Designing a minibinder against hydroxyphenylacetyl-CoA thioesterase PaaI

The target is the bacterial hydroxyphenylacetyl-CoA thioesterase PaaI: MPELARKVAAAMFERDVAAQHLGVEIKAVGVGTATLTMTVAPHMLNGHASCHGGFIFALADTAFAYACNSRNDATVAAGCNIEYLAPGRQGDLLTATATETARAGRQGVYDILVTNQDGVAIATFRGRSASLRKPVIED

The starting binder is: GLSEKEIERQMKAAEEDLKEVEKNPEDVLLAVRNGYFLIRLYKNLPKDPEKQEEVKRQMRRLIKVRNDDPAFKRLRRYLREILR

Co-folded model of the target and the binder:
């Protein structure tokens, strides 16, 4: 249910010191979906003056986490792959859009697209999740 | 650090988000998101009493939102600590 997904996201974000530190904002969550943003800050730049791939990964991985936990089934990453398609620049507003592609037993597969404010594809991320078979929150 | 222009933009965005929280007090995600955004904004402000007071005013408005979700209660407590 969409309302449960929002409650789960709120509980997770409260404890998500990493996402808070990065300036990640949760724009939307639904059942198996999440949309998050992050502005590329000066401290995120690599030696080429573009957004370090590790920060792009952190944004995508965070979107993956909110999507895969959205049913209040505590779920962790079991594996992932990222492809970097274009540089993020200082001041860019990066948006990660996570969508559940499949579920099978305790496993799920999620696709995340990271775009900038102009709609340019920055990265693609695919995550495989594994359920812990317990709730994120007591509902 | 953030430019003055960017700080002003973020303060305005936080105000618009807070208005949405006030219209939808039952939506705990909106409230928690707005609260932690305000906390981060406050921690990154330059020593500018006017801007600091404006962010505190938004925090005080957020504290008054009626929501019994445990995540919001914890946020409200944290905001009170900052405002002390």
């Amino acid at each position: 249910m969409p309302e449960l997904a929002r409650k789960v996201a709120a509980a997770m974000f409260e404890r998500d010191v990493a996402a808070q530190h990065l300036g990640v904002e949760i724009k939307a969550v639904g059942v198996g979906t999440a949309t998050l943003t992050m502005t590329v800050a000066p401290h995120m730049l690599n030696g080429h003056a573009s957004c370090h791939g590790g920060f792009i990964f952190a944004l995508a991985d965070t979107a993956f986490a909110y999507a895969c936990n959205s049913r209040n089934d505590a779920t962790v990453a079991a594996g992932c792959n990222i492809e970097y398609l274009a540089p993020g620049r200082q001041g860019d507003l990066l948006t990660a859009t996570a969508t559940e592609t499949a579920r099978a037993g305790r496993q799920g597969v999620y696709d995340i697209l990271v775009t900038n404010q102009d709609g340019v594809a920055i990265a693609t991320f695919r995550g495989r999740s594994a359920s812990l078979r317990k709730p994120v929150i007591e509902d | 650090g953030l430019s003055e222009k960017e700080i002003e933009r973020q303060m305005k965005a936080a105000e618009e988000d807070l208005k949405e929280v006030e219209k939808n007090p039952e939506d705990v995600l909106l409230a928690v998101r707005n609260g932690y955004f305000l906390i981060r904004l406050y921690k990154n402000l330059p020593k500018d009493p006017e801007k600091q007071e404006e962010v505190k005013r938004q925090m005080r408005r957020l504290i008054k939102v009626r929501n019994d979700d445990p995540a919001f209660k914890r946020l409200r407590r944290y905001l009170r600590e900052i405002l002390r």

Every structure and outcome described here is a model prediction rather than an experimental result.

In the p.Leu29Ser, p.Phe37Tyr and p.Arg40Lys mutant, the predicted interaction with the target is weakened. All three edits lie in binder helix 2. Neither this mutant nor the starting design can be placed reliably on the target, so contacts cannot explain the loss. The starting design remains the current lead.

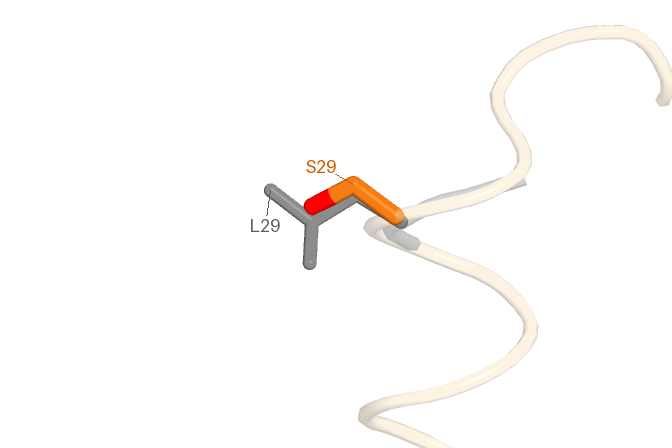
The p.Leu29Ser site, with the old binder overlaid on the new pose: old side chains are gray, new ones orange and target residues blue, though none is near enough to appear here. The close-ups each come from a single predicted structure, whose polar contacts are dashed; the discussion ignores those that don't recur across predictions.

For the p.Ala13Glu and p.Tyr78Arg mutant, predicted binding shows a large gain over the current lead. The binder now takes a defined position, with Glu13 of helix 1 near target Glu25 and Arg78 of helix 4 grazing target Gln20. A pair of like charges and a marginal contact hardly explain such a gain. Both edits are carried forward.

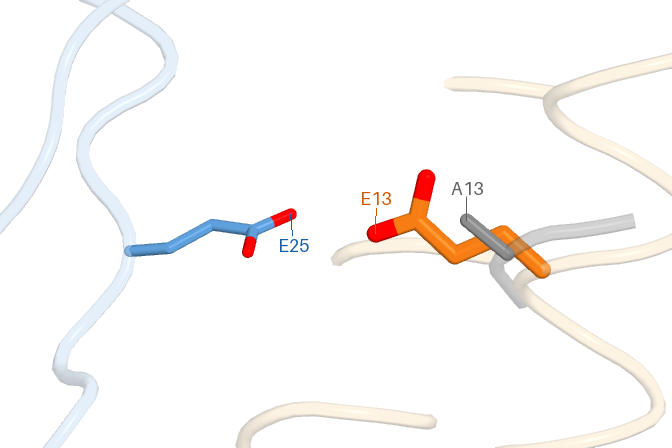
The p.Ala13Glu edit beside target Glu25.

Combining p.Leu29Val and p.Phe37Tyr gives a large predicted regression from the current lead. In the lead, binder Leu29 nestles among target Arg6, Ala9, Ala10 and Ile26, while binder Phe37 rests against target Glu25. The mutant has no reliable placement. Valine is shorter and less suited to helices, so it may fill the site poorly, although the tyrosine could also contribute.

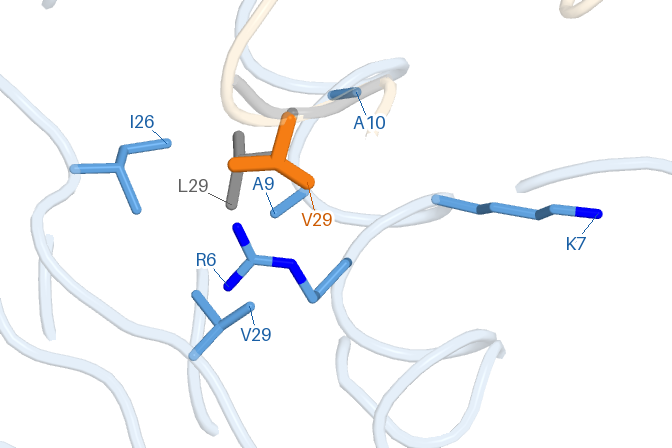
The p.Leu29Val edit, overlaid on the earlier pose, among target Arg6, Ala9, Ala10 and Ile26.

With p.Phe37Arg, p.Arg40Phe and p.Asn67Pro, the modelled interaction is weakened. Binder Arg37 forms a salt bridge with target Glu25 but approaches the like charge of target Lys27. Phe40 lies against target Gly23, as the arginine did, and loop position 67 makes no lasting contact in either form. Elsewhere, binder Arg74 loses its salt bridge to target Glu14 and binder Val28 leaves target Lys7, which may outweigh the new contacts.

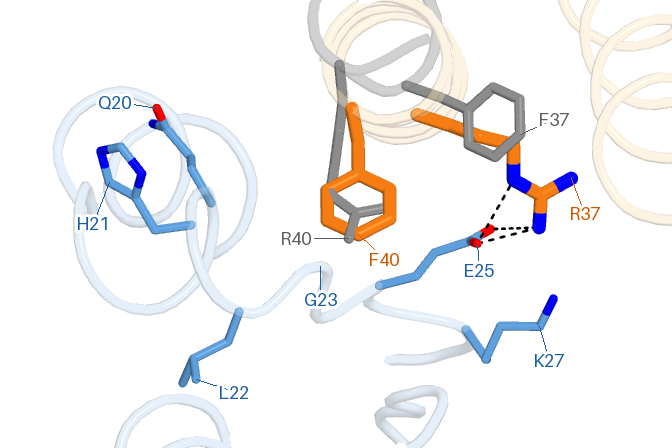
The p.Arg40Phe and p.Phe37Arg edits with target Gln20, Gly23, Glu25 and Lys27.

For p.Glu13Tyr, p.Phe37Lys and p.Arg78Gln, the computed result is a loss of binding strength relative to the current lead. Binder Lys37 pairs with target Glu25, but neither Tyr13 nor Gln78 keeps a steady hold on the target. Removing a repulsion and adding a salt bridge are evidently not enough in this combination.

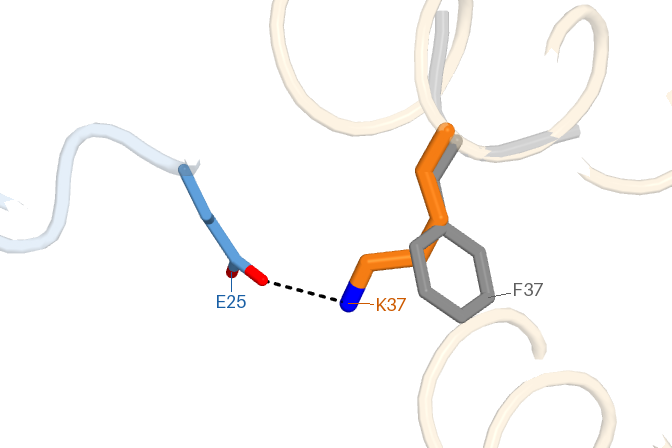
The p.Phe37Lys edit beside target Glu25.

The p.Glu13Lys, p.Asp27Asn and p.Tyr36Pro mutant is a predicted improvement on the current lead. Binder Lys13 turns the repulsion with target Glu25 into a salt bridge, while Asn27, in a loop, gives up the bridge to target Arg6. Pro36, in helix 2, still meets target Phe13 and Gln20 but lacks the tyrosine's packing and hydrogen bond with target Glu14. Binder Arg33 also settles against target Phe13. Proline usually strains a helix, yet it is tolerated here, and all three edits are carried forward.

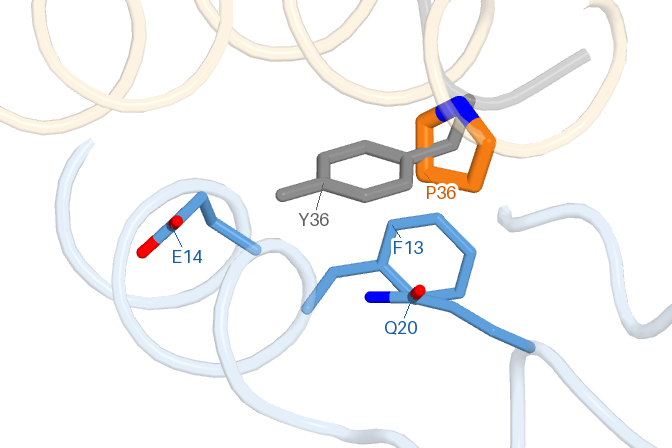
The p.Tyr36Pro edit with target Phe13, Glu14 and Gln20.

In the p.Lys13Leu and p.Arg74His mutant, the predicted interaction is greatly weakened. The lead has salt bridges from Lys13 to target Glu25 and from Arg74, in helix 4, to target Glu14. Leucine is uncharged and histidine mostly so, and losing both attractions may explain why no dependable binding position emerges.

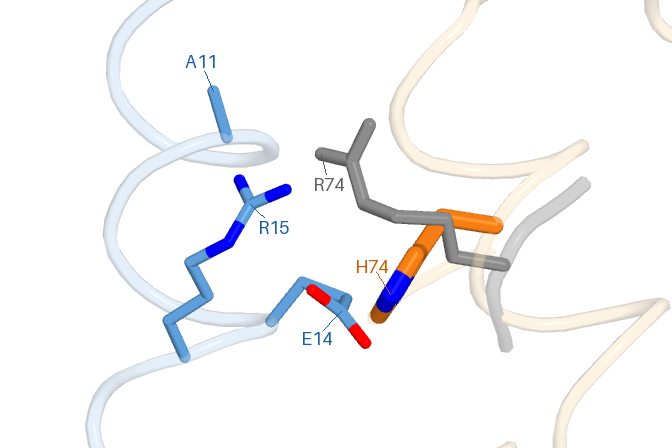
The p.Arg74His edit with target Ala11, Glu14 and Arg15.

When p.Arg9Glu, p.Lys13Gln and p.Leu29Val are examined together, the result is a large loss in predicted binding. Arg9, in helix 1, has no stable target contact in the lead, but the other edits remove the charge paired with target Glu25 and shorten the side chain against target Ala9 and Ile26. As with the earlier valine at binder position 29, placement becomes uncertain, which implicates that edit without isolating it.

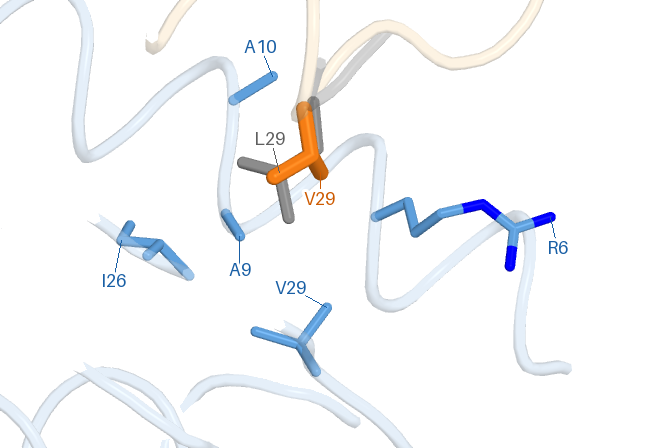
The p.Leu29Val edit, overlaid on the earlier pose, with target Arg6, Ala9, Ile26 and Val29.

Pairing p.Lys13Glu with p.Phe37Arg yields a predicted improvement on the current lead. Arg37 takes over the salt bridge to target Glu25, replacing a phenylalanine that no longer makes steady contact. Binder Glu13 bridges to target Lys27, and binder Glu6 gains a hydrogen bond to target Thr39. Each edited residue also sits near a like charge, but together they appear to complement the neighbouring acid and base on the target strand. Both edits are carried forward.

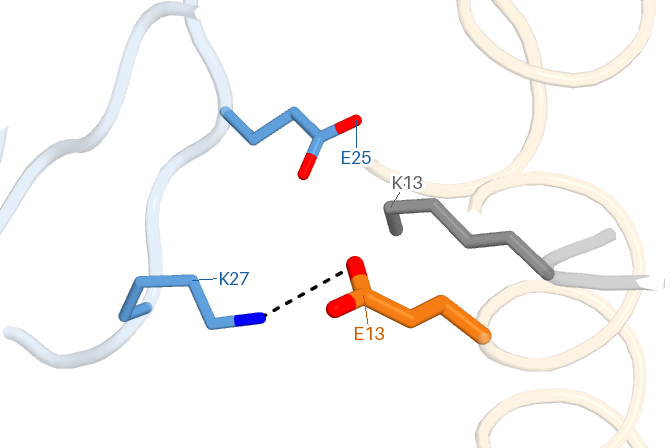
The p.Lys13Glu edit with target Glu25 and Lys27.

With p.Arg40Ser and p.Arg74Met, the computed interaction is much weaker. Ser40 loses the arginine's hydrogen bond to the backbone of target Gln20 and its contact with target Gly23, probably for lack of reach. Met74 still lies against target Glu14 but cannot form a salt bridge. The links from binder helix 1 to target Thr39 and Lys27 also disappear.

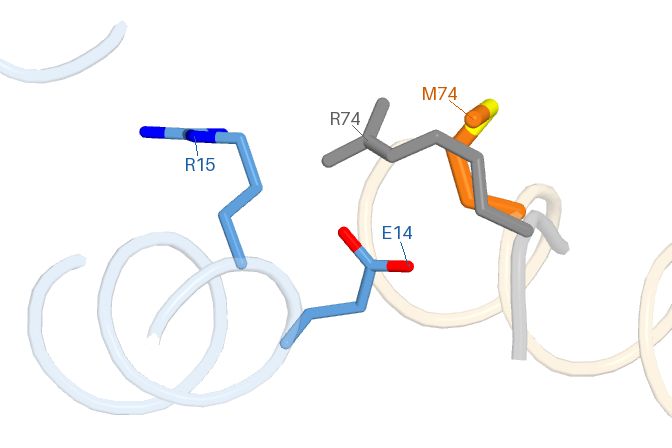
The p.Arg74Met edit with target Glu14 and Arg15.

For the p.Arg74Glu and p.Arg78Thr mutant, predicted binding falls far below that of the current lead. Binder Glu74 places a negative charge against target Glu14, turning attraction into likely repulsion. Thr78 loses the hydrogen bond that the longer arginine now makes with target Gln20. Both edits thus strip polar contacts from helix 4.

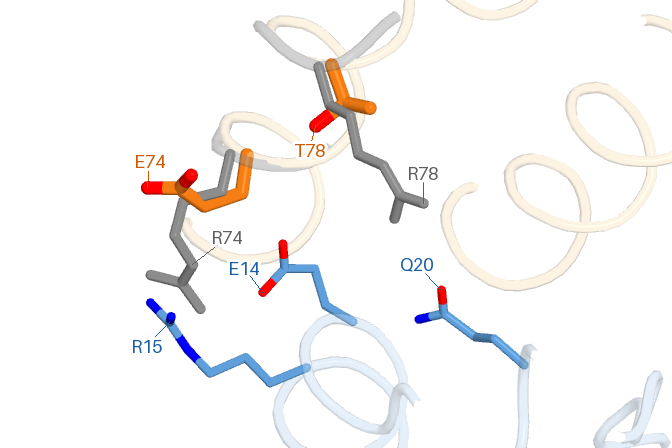
The p.Arg74Glu and p.Arg78Thr edits with target Glu14, Arg15 and Gln20.

The p.Val28Trp, p.Val32Arg and p.Arg37Asn mutant is a severe predicted regression from the current lead. The lead's valines fit against a target helix, Val28 on its Lys7 and Ala10, and Val32 on its Ala10 and Glu14. Larger side chains may crowd this close approach, while Asn37 lacks the charge to pair with target Glu25. The mutant cannot be positioned with confidence.

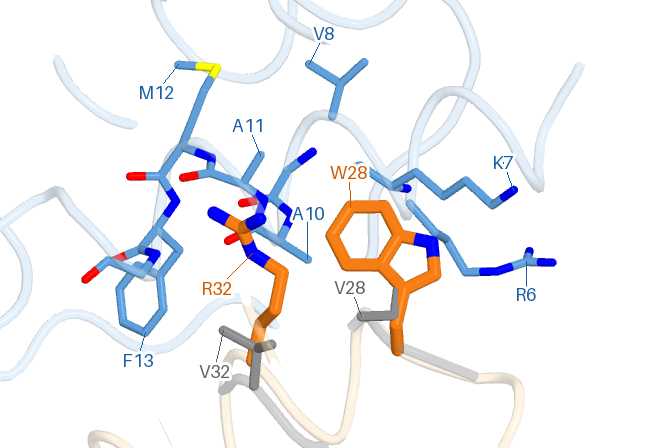
The p.Val32Arg and p.Val28Trp edits, overlaid on the earlier pose, with target Lys7, Ala10 and Glu14.

In the p.Arg33Asp and p.Arg37Ala mutant, the modelled interaction is sharply weakened. In the lead, Arg33 of helix 2 lies on target Phe13 and hydrogen-bonds to the backbone of target Ile26 and Lys27, while Arg37 pairs with target Glu25. A short acid and a methyl group are unlikely to replace these contacts, and no reliable arrangement is found.

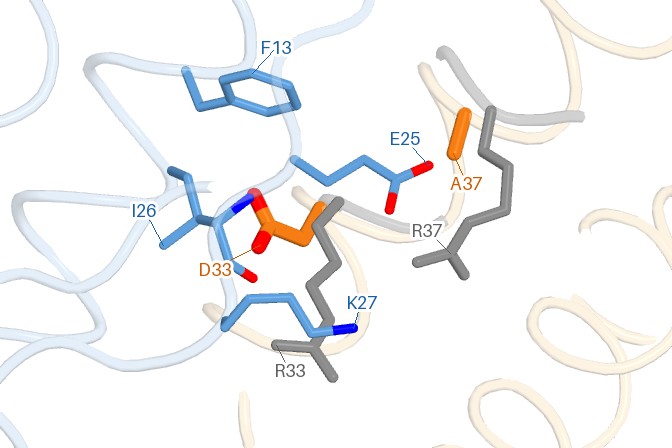
The p.Arg33Asp and p.Arg37Ala edits, overlaid on the earlier pose, with target Phe13, Glu25, Ile26 and Lys27.

For p.Pro36Glu, p.Ala71Leu and p.Arg74Gly, the result is a large loss in computed binding. The lead's Pro36 touches target Phe13 and Gln20, and its Ala71 and Arg74 meet target Glu14. The edits add an acid nearby, add bulk to helix 4 and remove a salt bridge partner. Any of these could matter, and the mutant's placement is too uncertain to distinguish them.

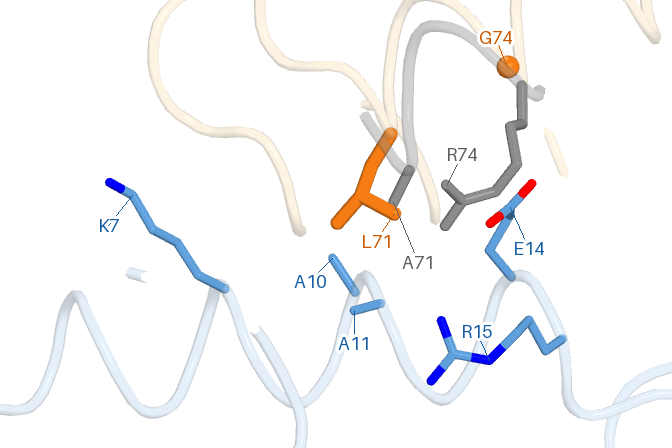
The p.Ala71Leu and p.Arg74Gly edits with target Ala10, Ala11, Glu14 and Arg15.

Together, p.Leu29Tyr, p.Arg40Leu and p.Ala71Lys bring a steep predicted regression from the current lead. Tyrosine may be too large for the leucine's site by target Ala9 and Ile26, the Leu40 side chain cannot hydrogen-bond to target Gln20, and Lys71 may not fit where alanine meets target Glu14. These are inferences from the lead, since the mutant has no trustworthy pose.

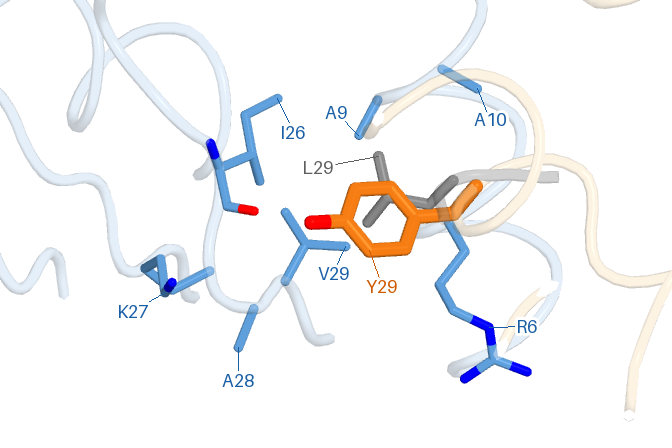
The p.Leu29Tyr edit, overlaid on the earlier pose, with target Arg6, Ala9, Ala10 and Ile26.

In the p.Asn27Asp, p.Arg74Lys and p.Leu75Ile mutant, the predicted interaction is strengthened. Binder Asp27 restores the salt bridge to target Arg6. Lys74 stays against target Glu14, keeping a positive charge though not the salt bridge, and Ile75 rests on that same glutamate, which leucine only brushed. The restored bridge and closer packing may outweigh what is lost, and all three edits are kept.

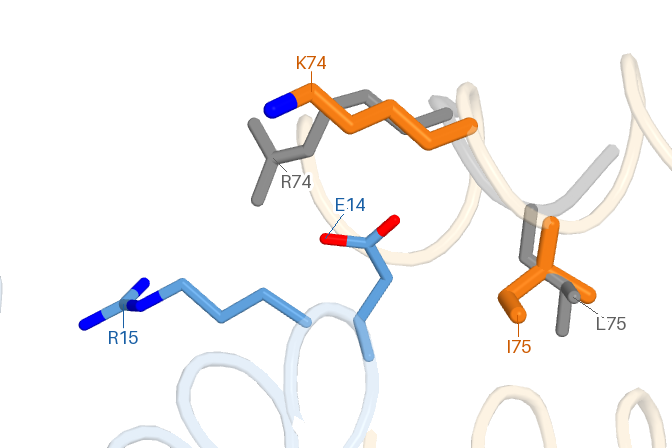
The p.Arg74Lys and p.Leu75Ile edits with target Glu14 and Arg15.

This mutant is the best design overall, with a confidently modelled interface and far better predicted binding than the start: GLSEKEIERQMKEAEEDLKEVEKNPEDVLLAVRNGPRLIRLYKNLPKDPEKQEEVKRQMRRLIKVRNDDPAFKKIRRRLREILR

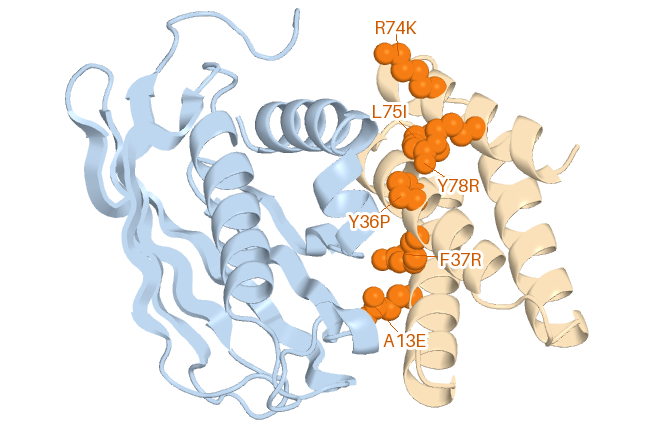
The final complex, with the target pale blue, the binder pale orange and the side chains that differ from the start as orange spheres.

The predictions favor an interface built on binder helix 2. Its compact nonpolar residues, Val28, Leu29 and Val32, surround target Ala10, and Pro36 meets target Phe13 and Gln20. Long arginines at 33, 37 and 40 reach the target's strand backbone, Glu25 and Gly23, respectively. Around this core, the favored charges are complementary: binder Asp27 faces target Arg6, binder Glu13 faces target Lys27, and binder Arg9 joins Arg37 at target Glu25. Helix 4 contributes a small Ala71, a positive residue at 74 and an aliphatic Ile75 against target Glu14, with Arg78 reaching target Gln20.

The predictions disfavor shrinking or enlarging binder Leu29, adding bulk at 28, 32 or 71, placing a neutral or acidic residue at 74, and giving up the arginines at 33, 37, 40 or 78. Because every mutant combines several edits, each of these preferences is an inference from combinations.